# Shaping a minibinder for a DjlA domain protein

The target is a co-chaperone DjlA N-terminal domain-containing protein from Planctomycetota.

Target sequence: MANWRKLTIATLLADGKIDDDEIRALRKELWEDGQIDREEVNFLIELRNSAQKKAKAKKKEVNPKFTELFFKAIQENVLKDGKIDAAEAGWLREMLFADGKIDEDEKKFLLKLKKSAKATSPQFENLYEDCMSKGRSKKK

Starting binder: PPPPPSARARRALRAYRRRRLLARLIAAFAILVRKFRRSGRNAASFRRYAGLFREFPRFFREILAA

Structure prediction before any mutation:
Amino acid sequence: MANWRKLTIATLLADGKIDDDEIRALRKELWEDGQIDREEVNFLIELRNSAQKKAKAKKKEVNPKFTELFFKAIQENVLKDGKIDAAEAGWLREMLFADGKIDEDEKKFLLKLKKSAKATSPQFENLYEDCMSKGRSKKK
Amino acid sequence: PPPPPSARARRALRAYRRRRLLARLIAAFAILVRKFRRSGRNAASFRRYAGLFREFPRFFREILAA
């Protein structure tokens, strides 16, 4: 299972970018069952990390439609039972926010998660405060 | 609490997951073909795409064996 992720990511980024056609294919495949599981979310995180690295190397930005798909998928998976426990918060920190830098889209995502959750955890509140209150540089 | 799924239900779930994984591999392969067709097809590009094309039969065989 994990090995197919590497091949698929290399394929999607064979020319260094994810175009609108690929985004439509991802949306169809990821929501075919009406819901997104954790293995699919882990795939998207790895894909986003690779896409950001390739875009940075070319001094370009990742396709905004992919970024929209990405955060929609993560939010639906994280909030499927309405709460963000310690395991989810740890996963978010290690998989999405490990480098400690946060941009406007990530701020909006964290705000939306906090507002939408029925219950959180001390680990999520610490992550949220670390990202929001440390005066991180905004992307111009 | 609901009872655990039967052996028949577990077999059906595994078959469903295999079919979904195959569909995703086929969709990925179609993407690879499209990107290769749009490439400049120079020596460096050909080597990159050839490597990717060689990997797909291995994954296809692994999925069918599971």
């Amino acid at each position: 299972m994990a090995n197919w992720r590497k091949l698929t990511i290399a394929t999607l980024l064979a020319d260094g970018k994810i175009d609108d056609d690929e985004i439509r294919a991802l949306r169809k495949e990821l929501w075919e069952d009406g819901q997104i599981d954790r293995e699919e979310v882990n795939f998207l995180i790895e894909l986003r990390n690779s896409a950001q690295k390739k875009a940075k190397a070319k001094k370009k930005e990742v396709n905004p439609k992919f970024t929209e798909l990405f955060f929609k998928a993560i939010q639906e998976n994280v909030l499927k039972d309405g709460k963000i426990d310690a395991a989810e918060a740890g996963w978010l920190r290690e998989m999405l926010f490990a480098d400690g830098k946060i941009d406007e889209d990530e701020k909006k995502f964290l705000l939306k998660l906090k507002k939408s959750a029925k219950a959180t955890s001390p680990q999520f509140e610490n992550l949220y405060e670390d990202c929001m209150s440390k005066g991180r540089s905004k992307k111009k | 609490p609901p009872p655990p799924p039967s052996a028949r239900a577990r077999r059906a779930l595994r078959a469903y997951r295999r079919r979904r994984l195959l569909a995703r591999l086929i969709a990925a392969f179609a993407i690879l073909v499209r990107k290769f067709r749009r490439s400049g097809r120079n020596a460096a590009s050909f080597r990159r795409y050839a490597g990717l094309f060689r990997e797909f039969p291995r994954f296809f065989r692994e999925i069918l064996a599971a």

All structures and outcomes here come from computation, and none has been measured in an experiment.

## The nonpolar face of the target's first helix

Do the binder substitutions L21I and F56L together make binding stronger, weaker or no different? Much weaker, the prediction says. L21, on binder helix 1, rests against target M1 and W4, while F56, on helix 2, covers target L7 and T11. Both replacements are hydrophobic, yet no reliable complex emerges, so shape may matter. The starting design remains the template, the best design so far, on which each round builds.

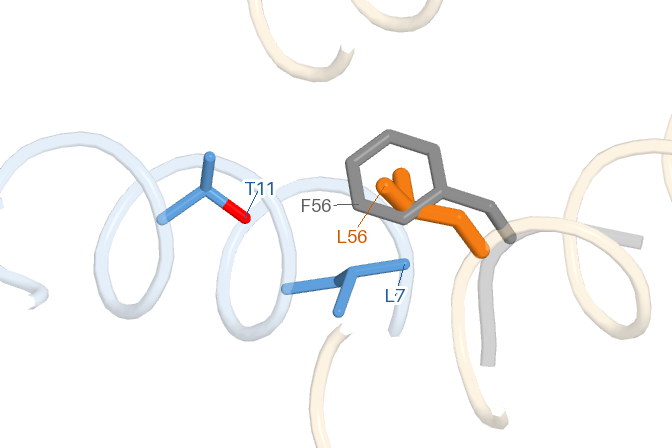
F56L beside target L7 and T11, with the old side chain gray, the new one orange and target residues blue. Here and below, any dashes link polar atoms that lie close in one sampled model; some don't hold up in repeat predictions, and the text doesn't count them.

Does F59V compromise recognition of the target? No, predicted recognition improves. On helix 2, F59 lies against target N3, W4 and L7, and valine keeps W4 and L7. A compact side chain may fit more comfortably here. V59 joins the template.

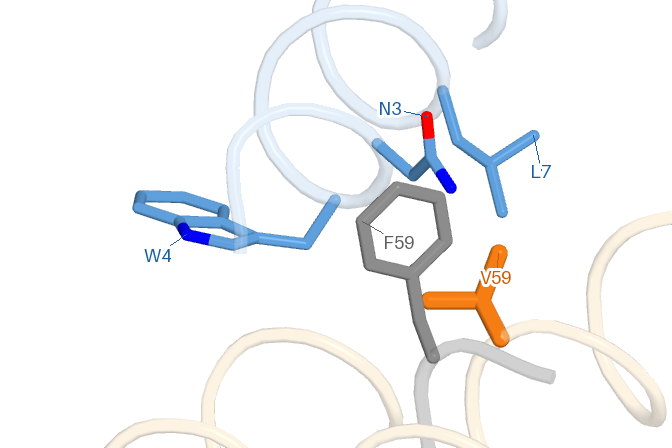
F59V beside target N3, W4 and L7.

Would a variant with L25N and Y49G bind better or worse than the template? It is predicted to bind far worse. Binder L25 only grazes target L7, while Y49 leans on target A14. The variant cannot be placed with confidence, perhaps because removing these large side chains also loosens the binder's own helices.

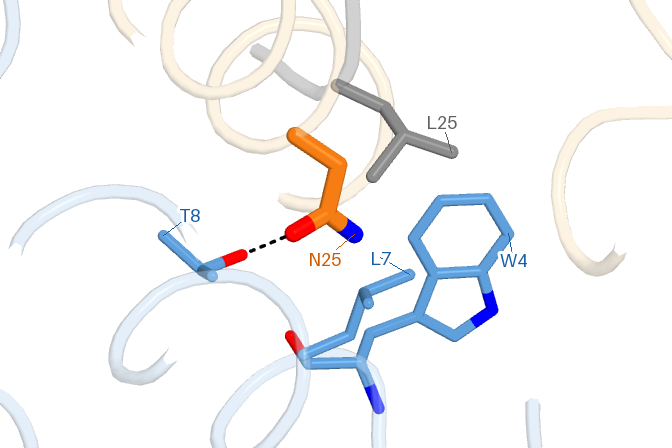
L25N near target W4, L7 and T8.

## The acidic loops and the neighboring helix face

Where do K35E and F56W belong: stronger, weaker or unchanged? Far weaker in the model, with no dependable binding mode. Binder K35, on helix 1, forms salt bridges with target D15 and E22 and hydrogen bonds to the backbone of target L12 and K17. Glutamate would face like charges, and tryptophan might add crowding at position 56.

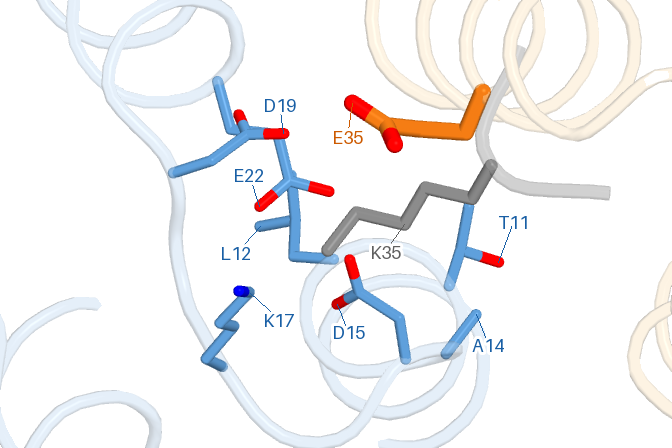
K35E among target L12, D15, K17 and E22.

Is recognition harmed by K35L with F56E? Yes, severely, by prediction, and the binder's placement becomes uncertain. Leucine cannot make lysine's polar bonds, and glutamate brings charge to the nonpolar patch at target L7. Either could be responsible.

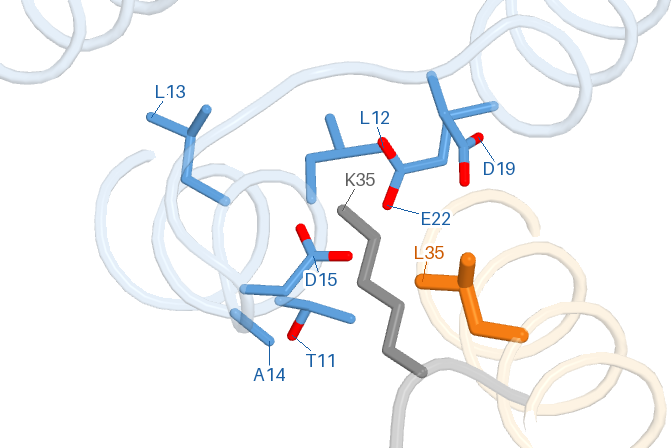
K35L among target L12, D15 and E22.

Suppose you are considering ordering Y16R with R20K: should you expect better or worse binding? Better, and both enter the template. On helix 1, Y16 hardly reaches target D33, and R16 has no lasting partner. Position 20 trades salt bridges with target E32 and D33 for D33 and E40. Binder R17 gains a bridge to target E39, while R24 loses one to target E29. The new pairing may suit this acidic surface, though neither substitution can be credited alone.

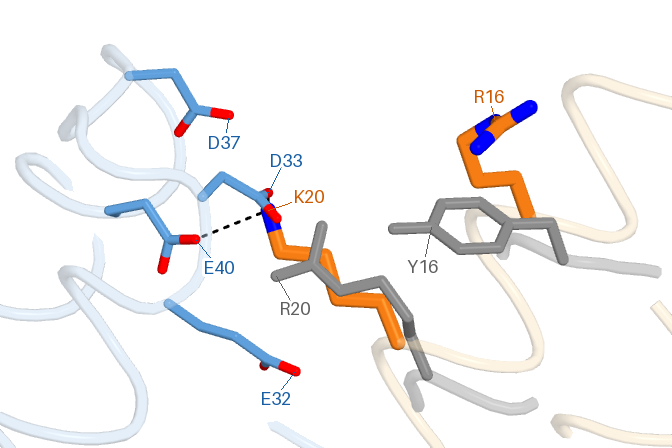
Y16R and R20K near target E32, D33, D37 and E40.

Does V59L sort as stronger, weaker or unchanged? Weaker, as computed. Leucine touches target N3, W4 and L7, just as valine does in the current template. However, binder E62 loses its hydrogen bond to target N3, and R17 its bridge to target E39. The longer side chain may nudge the binder out of position.

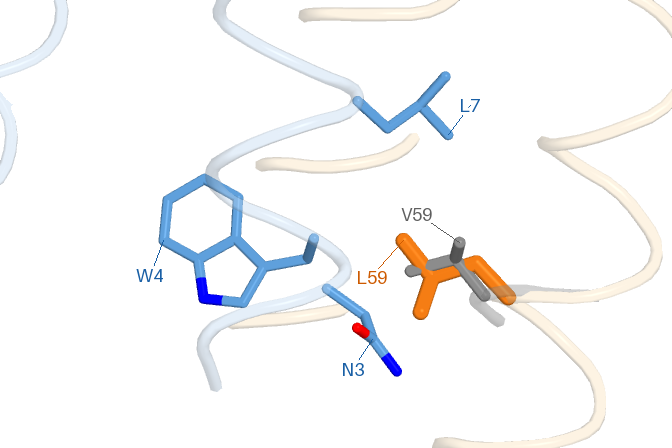
V59L beside target N3, W4 and L7.

Do R24H and K35Y impair recognition? Yes, predicted recognition falls sharply, and no convincing complex forms. Binder R24 pairs with target E40 and hydrogen bonds to the backbone of target E29. Replacing it along with K35 removes positive charge opposite two acidic patches, a plausible cause.

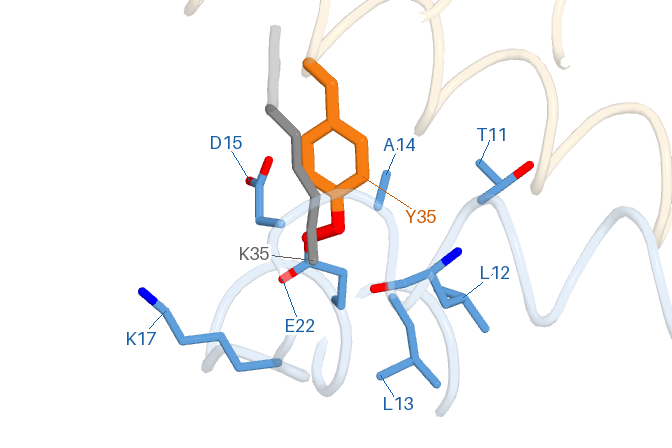
K35Y among target L12, D15, K17 and E22.

Would R24N with E62K be a better or worse binder to order? Far worse, according to the model. N24 merely brushes target E29 and lacks the bridge to target E40, while K62 gives up the hydrogen bond to target N3. Binder R17 also loses target E39. Polar links disappear, apparently without compensation.

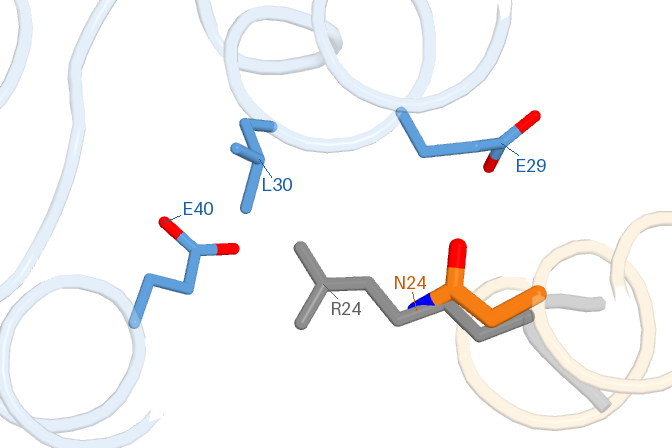
R24N near target E29, L30 and E40.

## Around target T11, A14 and D15

Stronger, weaker or the same: which describes F56D? Modelled binding is much weaker, with no trustworthy placement. This single substitution isolates position 56. A short, charged aspartate probably cannot replace the ring's packing against target L7 and T11, and would be costly to bury.

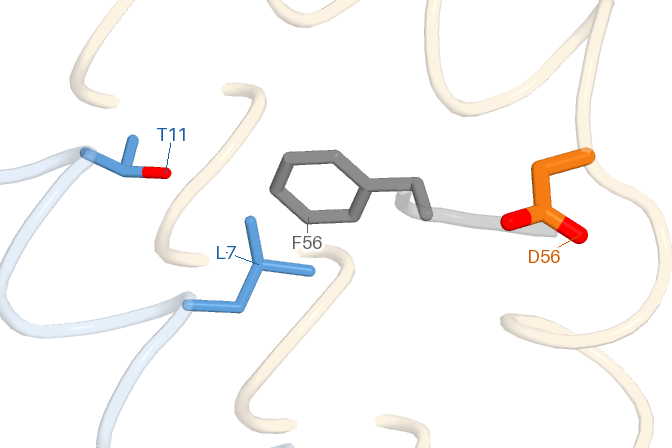
F56D laid onto the earlier design's pose, beside target L7 and T11.

Does R48K compromise recognition? No, predicted recognition is about the same. On helix 2, R48 skims target A14, whereas lysine hydrogen bonds to its backbone. Competition from water may make that bond worth little. The template keeps R48.

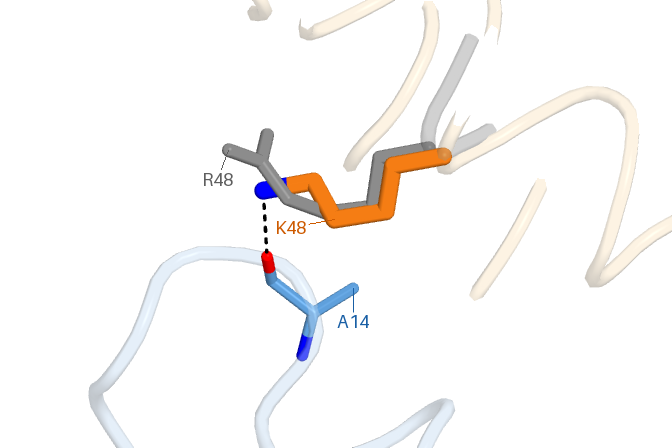
R48K beside target A14.

If you ordered L32I with R48Y, would binding improve or drop? It is expected to drop. I32 still meets target T11, and Y48 settles against target A14. Packing grows elsewhere, but binder K35 stops packing against target E22, and R38 loses a salt bridge to target D21. Those losses may outweigh the gains.

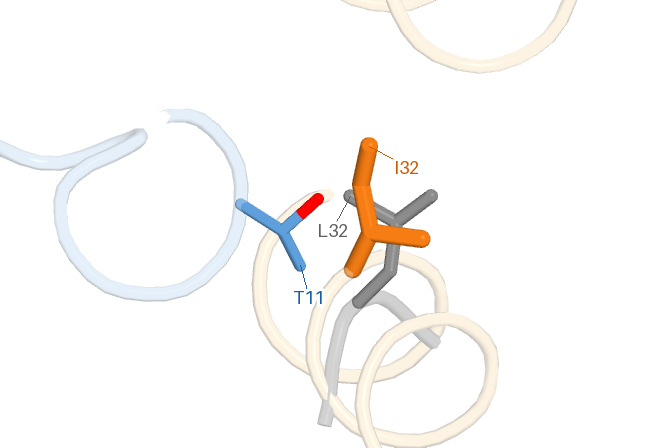
L32I beside target T11.

How would you classify K35E alone: stronger, weaker or unchanged? Far weaker by prediction, leaving no credible bound arrangement. Glutamate cannot donate lysine's hydrogen bonds to the target backbone and probably repels target D15 and E22. The damage does not require the F56W that accompanies it in the earlier round.

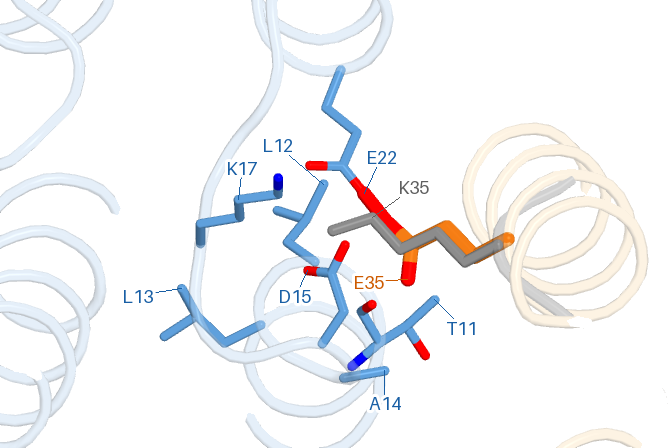
K35E among target L12, D15, K17 and E22.

## Around target W4 and E29

Does recognition suffer with A28P and V59A? Yes, greatly, in the prediction, which finds no secure fit. Binder A28 sits at the edge of contact with target T8 and T11, and proline there probably distorts helix 1. Alanine at 59 may also be too small to cover target W4 and L7.

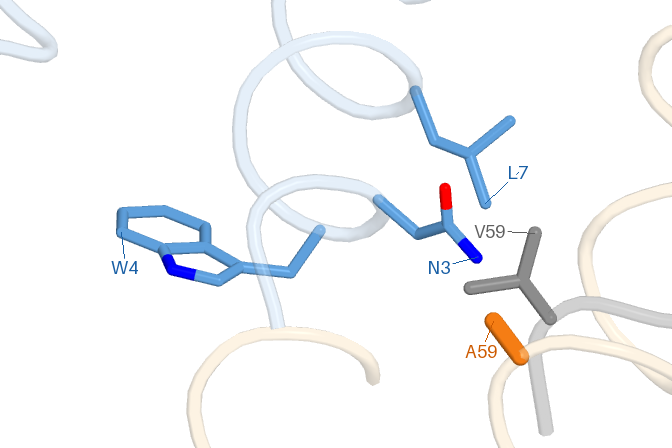
V59A beside target N3, W4 and L7.

Is A23R with R24L a better or worse candidate to order? Better: predicted binding improves, and both pass into the template. Where A23 scarcely reaches target E29, R23 forms a salt bridge with it and also lies against target E32. L24 abandons arginine's polar bonds and meets target W4.

Binder R19 also gains a bridge to target E32, and K20 a hydrogen bond to the backbone of target L30, although I31 leaves target T11. Unlike the earlier pairs that replace R24, this one seems to repay the loss with nonpolar packing and a relocated charge. Neither substitution is tested alone.

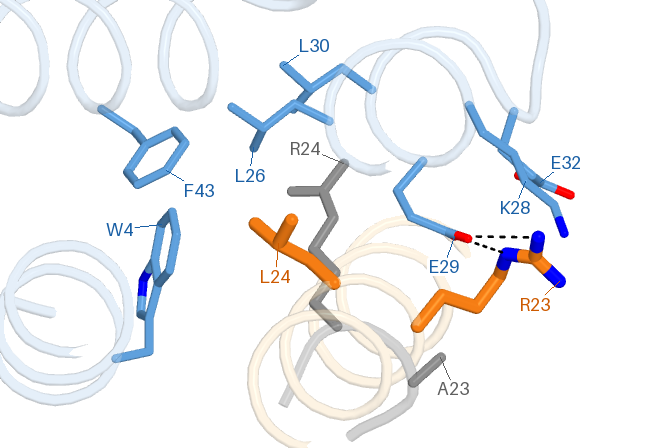
A23R and R24L near target W4, E29, L30 and E32.

## The rim of the interface and beyond

Is V33A stronger, weaker or no different? Essentially no different, as modelled. Neither side chain at this helix 1 position keeps contact with the target. Binder R34 gains a bridge to target E22 while R17 loses its bridge to target E39, possibly an even trade. V33 stays.

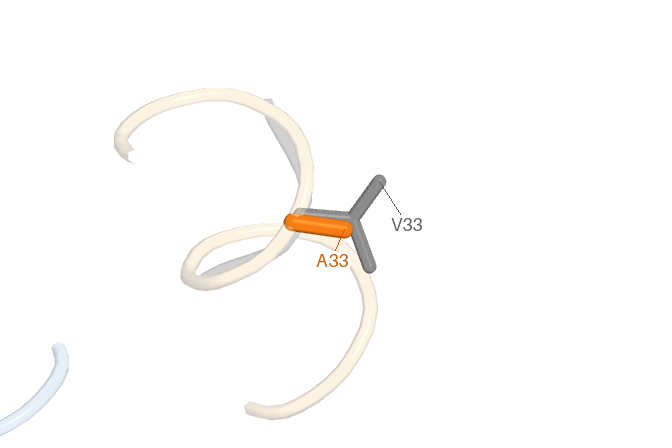
V33A, with no target residue close enough to draw.

Do I31V and R48L weaken recognition? No, the prediction is roughly unchanged. V31 preserves packing against target L12 and E22, and L48 swaps a backbone hydrogen bond with target A14 for packing against it. Both positions seem to allow some variation, but the template is retained.

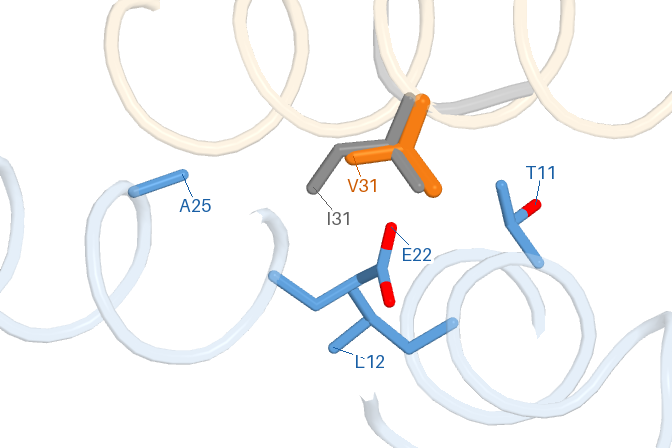
I31V near target T11, L12, E22 and A25.

Would ordering P4D with R58V get you a better or worse binder? Neither, as computed binding is about the same. Binder position 4 lies in a loop and 58 on helix 2, and neither steadily engages the target before or after, which probably explains the result. The pair is not adopted.

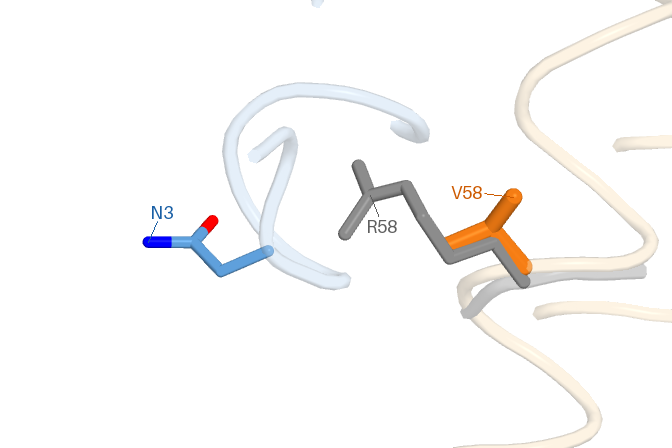
R58V near target N3.

## The interface as a whole

The best design carries Y16R, R20K, A23R, R24L and F59V. It is predicted to bind far better than the starting design, with a confidently modelled interface.

Final binder: PPPPPSARARRALRARRRRKLLRLLIAAFAILVRKFRRSGRNAASFRRYAGLFREFPRVFREILAA

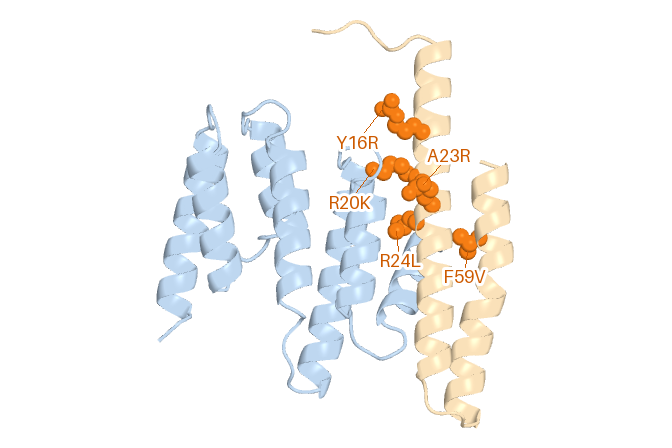
The final complex, with the target pale blue, the binder pale orange and side chains that differ from the start as orange spheres.

The predictions favor a hydrophobic surface against target W4, L7, A10 and T11, supplied by binder L21, L24, L32, L52, F56 and V59. Position 56 does best with phenylalanine among the residues tried, and position 59 prefers compact valine to leucine or phenylalanine.

Around that surface, they favor positive side chains. Binder K35 holds target D15 and the nearby backbone, while R17, R19, K20 and R23 meet the target's acidic stretch from E29 to E40. Leucine at binder position 24 is supported only alongside R23. Positions 4, 31, 33, 48 and 58 appear more tolerant.

Above all, the predictions argue against acidic residues at binder positions 35 and 56. Paired substitutions also caution against proline or glycine within the helices, and against removing salt bridges without supplying something in their place.